# Covering a Strand-Rich Face of a Lysozyme Inhibitor Protein

The surface the binder covers is built mostly from β-strands, with a loop at its edge. Greasy side chains make up much of it, and charged and polar ones sit among them. It belongs to the C-type lysozyme inhibitor domain-containing protein of *Rhodoplanes elegans*, and the binder is a nanobody. Every structure and every outcome below is computed at the binding interface, not measured. Both chains are numbered sequentially as shown, not by an antibody scheme.

Target sequence: MYITASAIVISLVVAAGAQEGQRLSCTGAMIEPTALAKTPQTIQVTVKSGNVSVDAGGKTTDARVVSNNTIQLKFEAGDLVGEYFHYTGQLFIIYPSGHLAQMTCSKK

Starting binder: QVQLQESGGGLVQAGGSLRLSCAASGNISNIGAYGWYRQAPGKEREFVAGILNSLTVYADSVKGRFTISRDNAKNTVYLQMNSLKPEDTAVYYCAAHDFKEAVLYWGQGTQVTVSS

Backbone model:
């Protein structure tokens, strides 16, 4: 017989990170670190079946969830990596080009 | 407010290995990402590898050969460079991104020279 963390699960489910179907509408900037240039960017992030779908500029990238907990959602897609912080609503993505997306997201 | 000091550069033969270190000091509590960049003579500085807390990302030209890692206890970021090629010859720079101030700090660079 398992002792489920059902009472702890109520606490952990409330704080268990991003839920299936969660959508994040994110706005912010793409930052080129070797220059002072910031380019406005909008990104949509959807949590689905242990993955996230990152939609930027009409292109969709599916990323694998590395960690999904009460503090952050971490994901990676081949050569990019990203982290969303639940408390601040901030999203960060590092691309293999060296660009950094720094975003603020709202839940939808 | 953040100082970055690279070390570990030098002369190495093609196919060899080097490990670069970047020690971070100062007001580093809001540094959430570190990166390695390189600049060959006559070229623009280019991205090599990045680490976002524990997640790593690499430029295509170094993927499979280079590994970025960090030791949080020592506030040090490493770049392990294997299977080095003459094309890897450059000054290598460490960078740190402060997420609160949204600024980037740079080290002074360390020379890596790969002879054929």
């Amino acid at each position: 017989m398992y002792i489920t963390a059902s009472a702890i699960v109520i606490s952990l489910v409330v704080a268990a990170g991003a839920q299936e179907g969660q959508r994040l509408s994110c706005t912010g900037a793409m930052i080129e670190p070797t220059a002072l240039a910031k380019t406005p960017q909008t990104i949509q992030v959807t949590v689905k079946s242990g993955n996230v779908s990152v939609d930027a500029g009409g292109k969709t990238t599916d990323a694998r969830v590395v960690s999904n907990n009460t503090i952050q959602l971490k994901f990676e897609a081949g050569d990019l990596v990203g982290e969303y912080f639940h408390y601040t609503g901030q999203l960060f993505i590092i691309y293999p080009s060296g660009h950094l997306a720094q975003m603020t997201c709202s839940k939808k | 407010q953040v100082q970055l000091q690279e070390s570990g550069g030098g002369l190495v033969q093609a196919g060899g290995s080097l490990r670069l270190s970047c020690a971070a000091s100062g007001n580093i509590s809001n540094i959430g990402a570190y990166g390695w960049y390189r600049q060959a003579p006559g070229k623009e500085r280019e991205f090599v590898a990045g680490i976002l807390n524990s997640l790593t990302v690499y430029a295509d030209s170094v993927k499979g050969r280079f590994t970025i890692s960090r030791d949080n206890a020592k506030n040090t970021v490493y770049l392990q460079m294997n299977s080095l090629k003459p094309e890897d010859t450059a000054v290598y720079y460490c960078a740190a991104h402060d997420f609160k101030e949204a600024v980037l700090y740079w080290g002074q660079g360390t020379q890596v020279t790969v002879s054929s």

In the starting model, the binder's second loop (CDR2) does much of the work. L52 lies against the target's V81, G82, E83, F92 and I94. L55 covers V66, K74 and V81, and V57 meets V81, I94 and P96. N53 hydrogen-bonds to E83, and S54 to K74. From CDR3, H97 touches L100, F99 touches F92, and L104 touches P33. Framework residues Y37, R45, F47 and W106 hold the rim, around P33, T34 and the P96–G98 loop.

## 1. L55T/V57I

What happens when CDR2 trades a leucine for threonine and a valine for isoleucine? L55 covers the target's V66, K74 and V81, while V57 sits on V81, I94 and P96. Predicted binding is much weaker, and the running best stays as it is. The model no longer settles on a trustworthy placement, so there are no new contacts to read. Threonine's smaller, more polar side chain probably suits the greasy part of this patch less well, but the pair doesn't show which substitution does the harm.

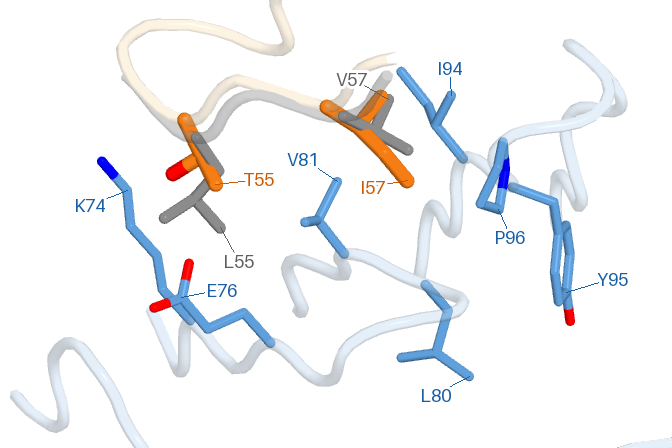
Close-up of L55T and V57I, with old side chains gray, new ones orange and target residues, including K74, V81, I94 and P96, blue. Only one of the repeated predictions is pictured each time, with dashes for its possible hydrogen bonds; the description keeps to bonds found in a majority of the models.

## 2. L52T/V57M

Can the middle of CDR2 take a threonine at 52 together with a methionine at 57? L52 touches the target's V81, G82, E83, F92 and I94, and V57 touches V81, I94 and P96. The double substitution falls far behind in the prediction and is dropped. Its pose is too uncertain to give reliable contacts. The loss of nonpolar surface at 52 may contribute, though methionine's part can't be separated out.

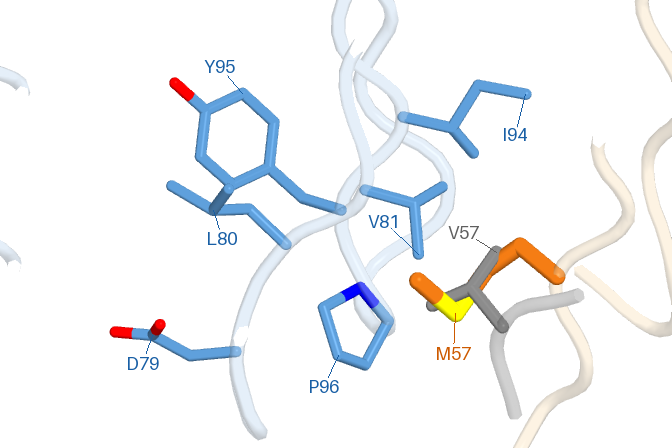
Close-up of V57M near the target's L80, V81, I94, Y95 and P96.

## 3. A102V

Does a slightly larger greasy residue help at position 102 in CDR3? A102 only grazes the target's K38 and Q102. The prediction puts the variant about level with the running best, which is kept. V102 now rests against Q102, and its backbone hydrogen-bonds to K38. Elsewhere, the side chain of the binder's Y37 gains a hydrogen bond to the backbone of G98. These additions bring no clear predicted benefit, and the contacts don't say why.

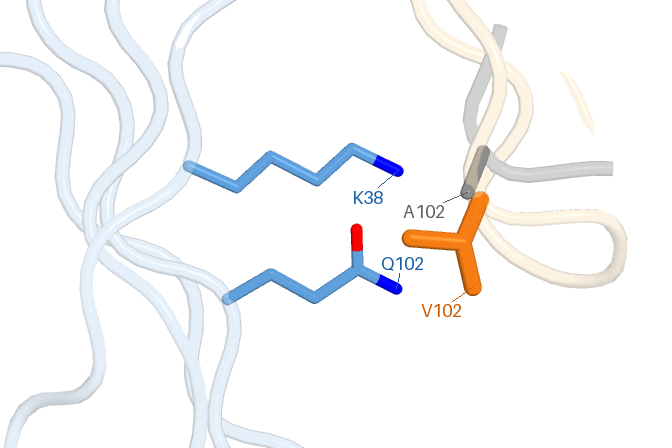
Close-up of A102V beside the target's K38 and Q102.

## 4. F99G

How much does the side chain at 99 matter? F99, in CDR3, lies against the target's F92, and its backbone hydrogen-bonds to Q102. Glycine removes the side chain altogether. Predicted binding is much weaker, so F99 stays. No dependable pose remains to show what replaces the old contacts. A likely reason is the lost side-chain contact with F92.

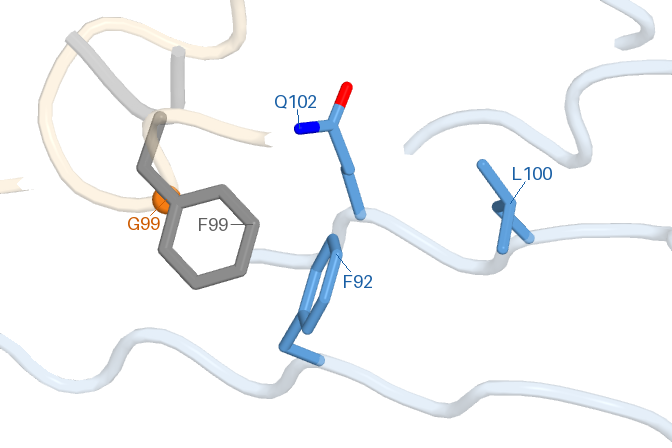
Close-up of F99G near the target's F92, L100 and Q102.

## 5. L52I

Will isoleucine do the job of leucine at 52? The two are alike in size and greasiness but differ in shape, and L52 touches V81, G82, E83, F92 and I94 on the target. Tested alone, the substitution comes out far behind in the prediction, and L52 is retained. The binder's placement becomes unreliable. Since size and polarity barely change, side-chain shape seems to matter here, at least in this version of the design.

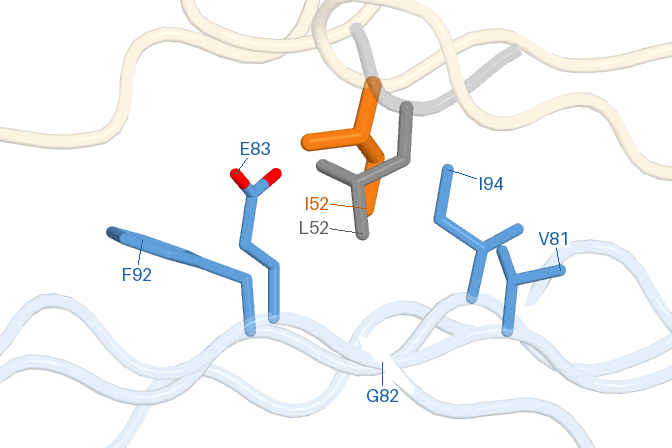
Close-up of L52I near the target's V81, G82, E83, F92 and I94.

## 6. F99Q

What if position 99 carries a polar side chain instead of an aromatic one? F99 touches the target's F92, and its backbone hydrogen-bonds to Q102. Predicted binding is stronger, and Q99 joins the running best. Q99 keeps both the F92 contact and the backbone bond. Y37 gains a side-chain hydrogen bond to the backbone of G98, and H97 now reaches F92. The Y37 bond also appeared with A102V without a clear gain, so the contacts only partly explain the improvement.

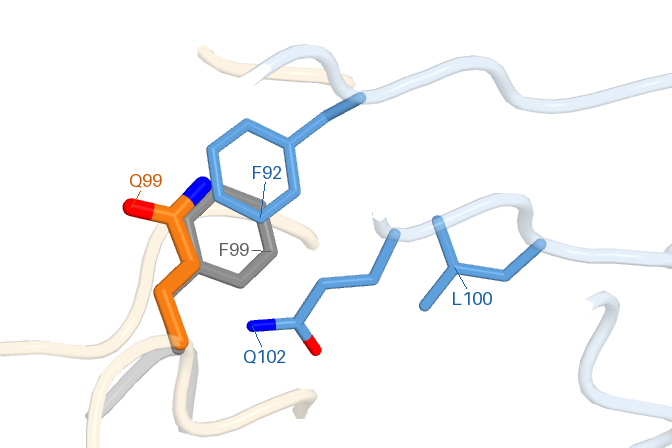
Close-up of F99Q near the target's F92, L100 and Q102.

## 7. L55Y/A102V

Can a large aromatic residue replace L55 while valine returns at 102? L55 covers V66, K74 and V81 on the target, and the backbone of A102 now hydrogen-bonds to K38. The prediction places this pair far behind, and neither substitution is kept. The modelled pose is not firm enough to yield contacts. A102V alone was roughly neutral in the starting design, so tyrosine's bulk at 55 is the likelier problem, though not a proven one.

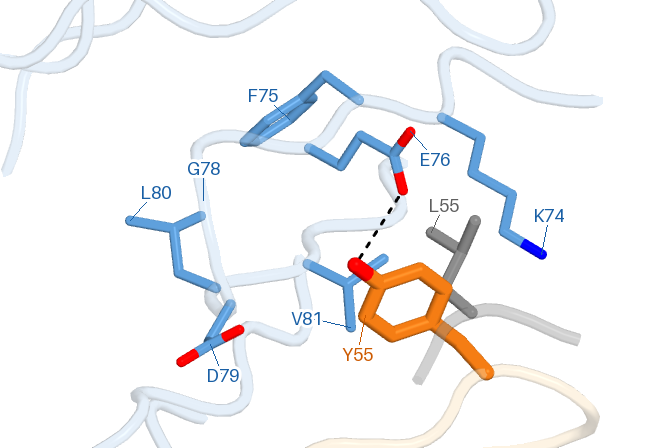
Close-up of L55Y near the target's K74, F75, E76, L80 and V81.

## 8. G50N/L52I

Does isoleucine at 52 fare differently with asparagine at 50? G50 lies only lightly against the target's I94, while L52 touches V81, G82, E83, F92 and I94. Again predicted binding is much weaker, and the running best is unchanged. The model offers no secure placement. L52I alone was already unfavorable in the starting design, so it may account for much of the result, but the effect of G50N remains unknown.

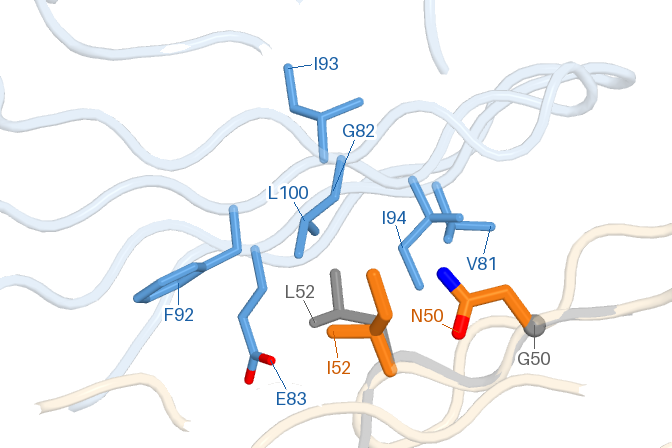
Close-up of G50N and L52I, laid onto the earlier design's pose, near the target's V81, E83, F92 and I94.

## 9. V57Y/H97S

What follows when one contact residue grows and another shrinks? V57 touches the target's V81, I94 and P96. H97 touches F92, L100 and Q102, and also hydrogen-bonds to Q102. The combination comes out far behind in the prediction, so V57 and H97 remain. Its pose can't be trusted, and no new contacts can be assigned. Serine is much smaller than histidine and probably covers less of the target, but Y57 could be equally responsible.

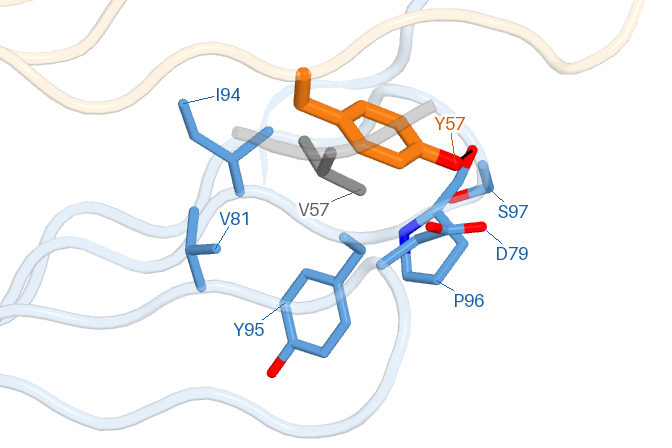
Close-up of V57Y near the target's D79, V81, I94, Y95 and P96.

## 10. L55W/A102Y

Is there room for aromatic residues at both 55 and 102? L55 sits on the target's V66, K74 and V81, and the backbone of A102 hydrogen-bonds to K38. With both substitutions in place, predicted binding is much weaker, and the running best carries on without them. The computed placement is again unsettled. Added bulk is a reasonable suspect, but the pair can't show at which position.

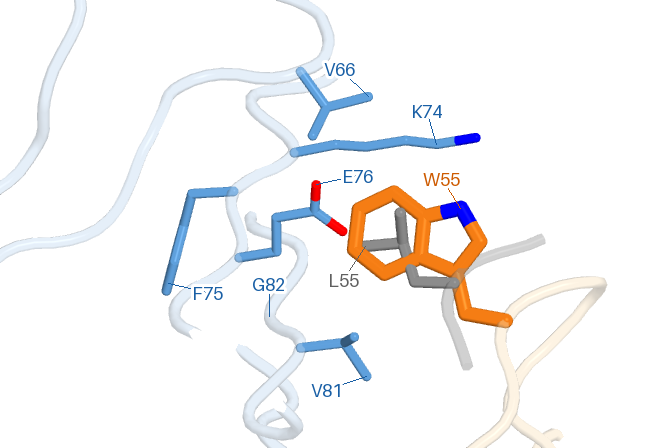
Close-up of L55W near the target's V66, K74, F75, E76 and V81.

## 11. L52D/Y58S

How does a negative charge at 52 fare alongside a smaller residue at 58? L52 touches V81, G82, E83, F92 and I94 on the target, whereas Y58 merely brushes P96. The variant lands far behind in the prediction and is set aside. No reliable pose emerges. Aspartate would bring a negative charge close to the target's E83, so repulsion is a plausible cause, although Y58S is not tested separately.

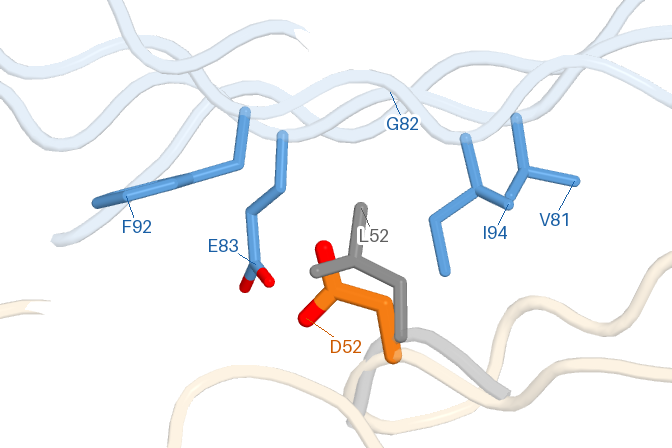
Close-up of L52D, laid onto the earlier design's pose, near the target's V81, G82, E83, F92 and I94.

## 12. G32I/V57I

Can isoleucine at 32 and 57 extend the greasy contact? G32, in CDR1, has no steady contact with the target, while V57 touches V81, I94 and P96. Predicted binding is stronger, and both substitutions enter the running best. I32 now lies against F85 and F92. I57 keeps the old contacts of V57 and adds L80 and Y95. L55 also gains G82, though H97 loses F92. The extra nonpolar contact probably helps, but the gain belongs to the pair, since neither substitution is tested alone.

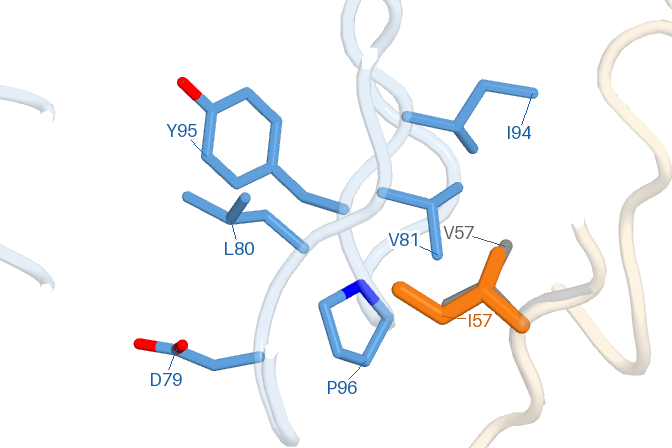
Close-up of V57I near the target's L80, V81, I94, Y95 and P96.

## 13. N53S/H97Y

What do a smaller polar residue at 53 and a larger aromatic one at 97 do? N53 hydrogen-bonds to the target's E83. H97 touches L100 and hydrogen-bonds to Q102. The pair comes out ahead in the prediction, and both substitutions are carried forward. S53 preserves the bond to E83, while Y97 keeps its bond to Q102 and covers more of that residue. Tyrosine's larger surface may help, but the two effects are not separated.

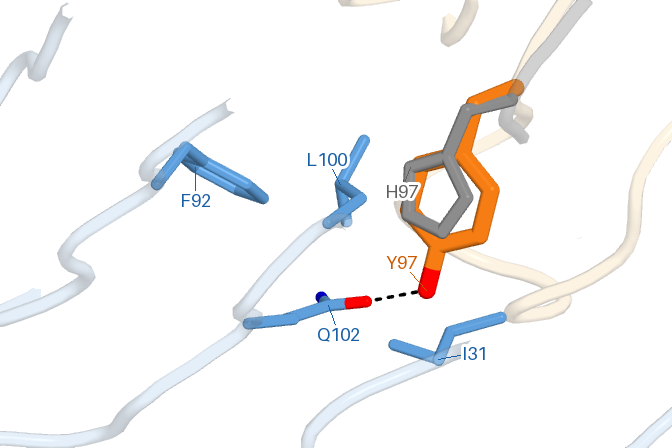
Close-up of H97Y near the target's I31, F92, L100 and Q102.

## 14. T56E

Does a negative charge at 56 change anything? T56 makes only slight contact with the target's V81. The prediction shows no real difference, and T56 stays. E56 has the same marginal contact with V81. With so little of the side chain engaged, it makes sense that the substitution has little effect.

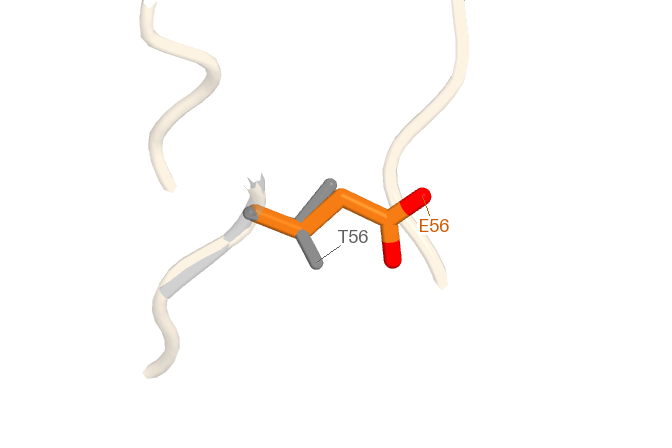
Close-up of T56E, with no target residue close enough to be drawn.

## 15. L52N/L104F

Can a polar residue at 52 be paired with a larger aromatic one at 104? L52 touches V81, G82, E83, F92 and I94 on the target, and L104 touches P33. The pair is about level with the running best, which is kept. N52 loses F92 and only skims its other former partners, while F104 covers I31, P33 and L100. L55 also reaches E76, but I32 loses F85, and K63 loses its side-chain hydrogen bond to the backbone of G78. The gains around F104 may offset the losses elsewhere.

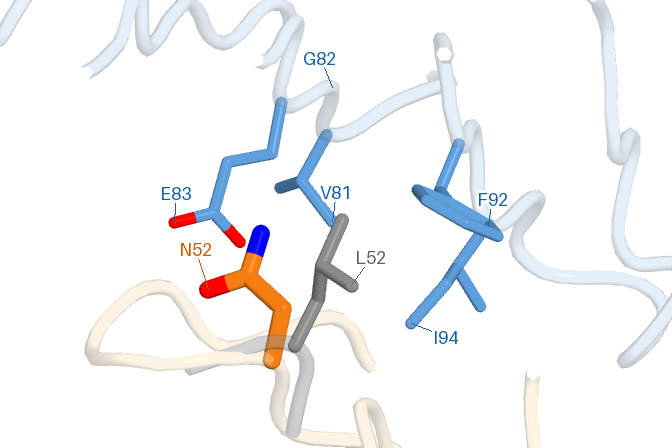
Close-up of L52N near the target's V81, G82, E83, F92 and I94.

## 16. I57F/A59Y

Would aromatic residues at 57 and 59 extend this side of CDR2? I57 covers L80, V81, I94, Y95 and P96 on the target, and A59 has a faint contact with P96. Predicted binding is much weaker, so I57 and A59 remain. F57 actually keeps every earlier contact and adds D79, while Y59 still meets P96 only lightly. Y37 loses T34, and K63 loses its bond to the backbone of G78. Those losses may contribute, but the contacts don't fully explain so large a drop.

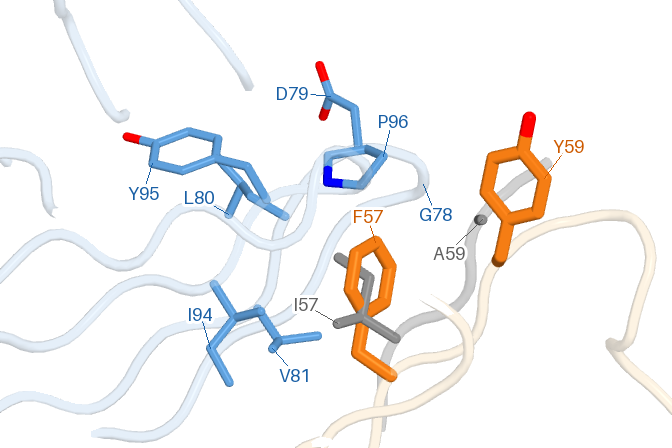
Close-up of I57F and A59Y near the target's D79, L80, V81, I94, Y95 and P96.

## 17. Q99G

Does the running best still need a side chain at 99? Q99 touches the target's F92, and its backbone hydrogen-bonds to Q102. The prediction is essentially unchanged by glycine, and Q99 is retained. G99 gives up F92 but keeps the backbone bond. F99G was far more damaging in the starting design. I32 and L52 also cover F92 in the running best, which may make the side chain at 99 less important.

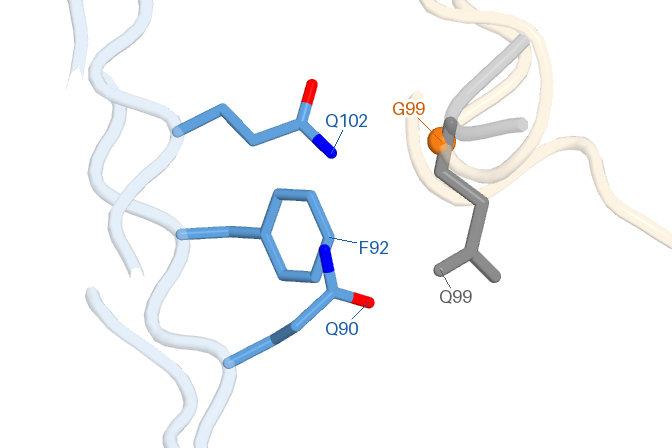
Close-up of Q99G near the target's Q90, F92 and Q102.

## What this target wants from a binder

The overall best design carries G32I, N53S, V57I, H97Y and F99Q. Its predicted binding is much stronger than the starting design's, and its modelled interface is confident.

Final binder: QVQLQESGGGLVQAGGSLRLSCAASGNISNIIAYGWYRQAPGKEREFVAGILSSLTIYADSVKGRFTISRDNAKNTVYLQMNSLKPEDTAVYYCAAYDQKEAVLYWGQGTQVTVSS

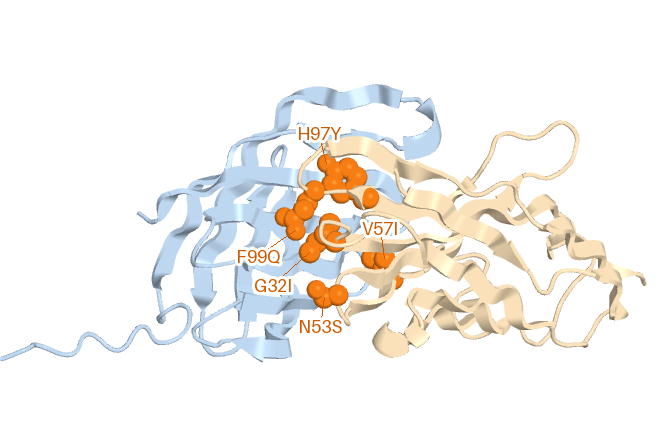
The whole final complex, with the target pale blue, the binder pale orange and the side chains that differ from the start shown as orange spheres.

The predictions favor a greasy CDR2 centered on the target's V81 and I94. Leucine is the safest choice at 52: isoleucine fails even alone, and although asparagine breaks even, it does so only alongside L104F. Leucine also looks best at 55, where threonine, tyrosine and tryptophan all accompany large losses, though always as part of a pair. At 57, isoleucine succeeds alongside G32I but not alongside L55T. Methionine, tyrosine and phenylalanine do poorly there, again only in pairs.

Around this core, the predictions favor a nonpolar side chain at 32 to meet F85 and F92, and small polar residues at 53 and 54 to hydrogen-bond with E83 and K74. At 97, tyrosine can cover L100 and bond to Q102. Position 99 depends on context: glutamine improves the starting design, while glycine hurts it but is tolerated later. The framework residues Y37, R45, F47 and W106 support the rim, but none is varied here.

The main things to avoid are bulky aromatics at 55 and 57, and a negative charge at 52 near E83. These remain cautions, because each was tested only with another substitution. More contact is not a goal in itself, either: I57F/A59Y touches more of the target around 57 and still falls far behind in the prediction.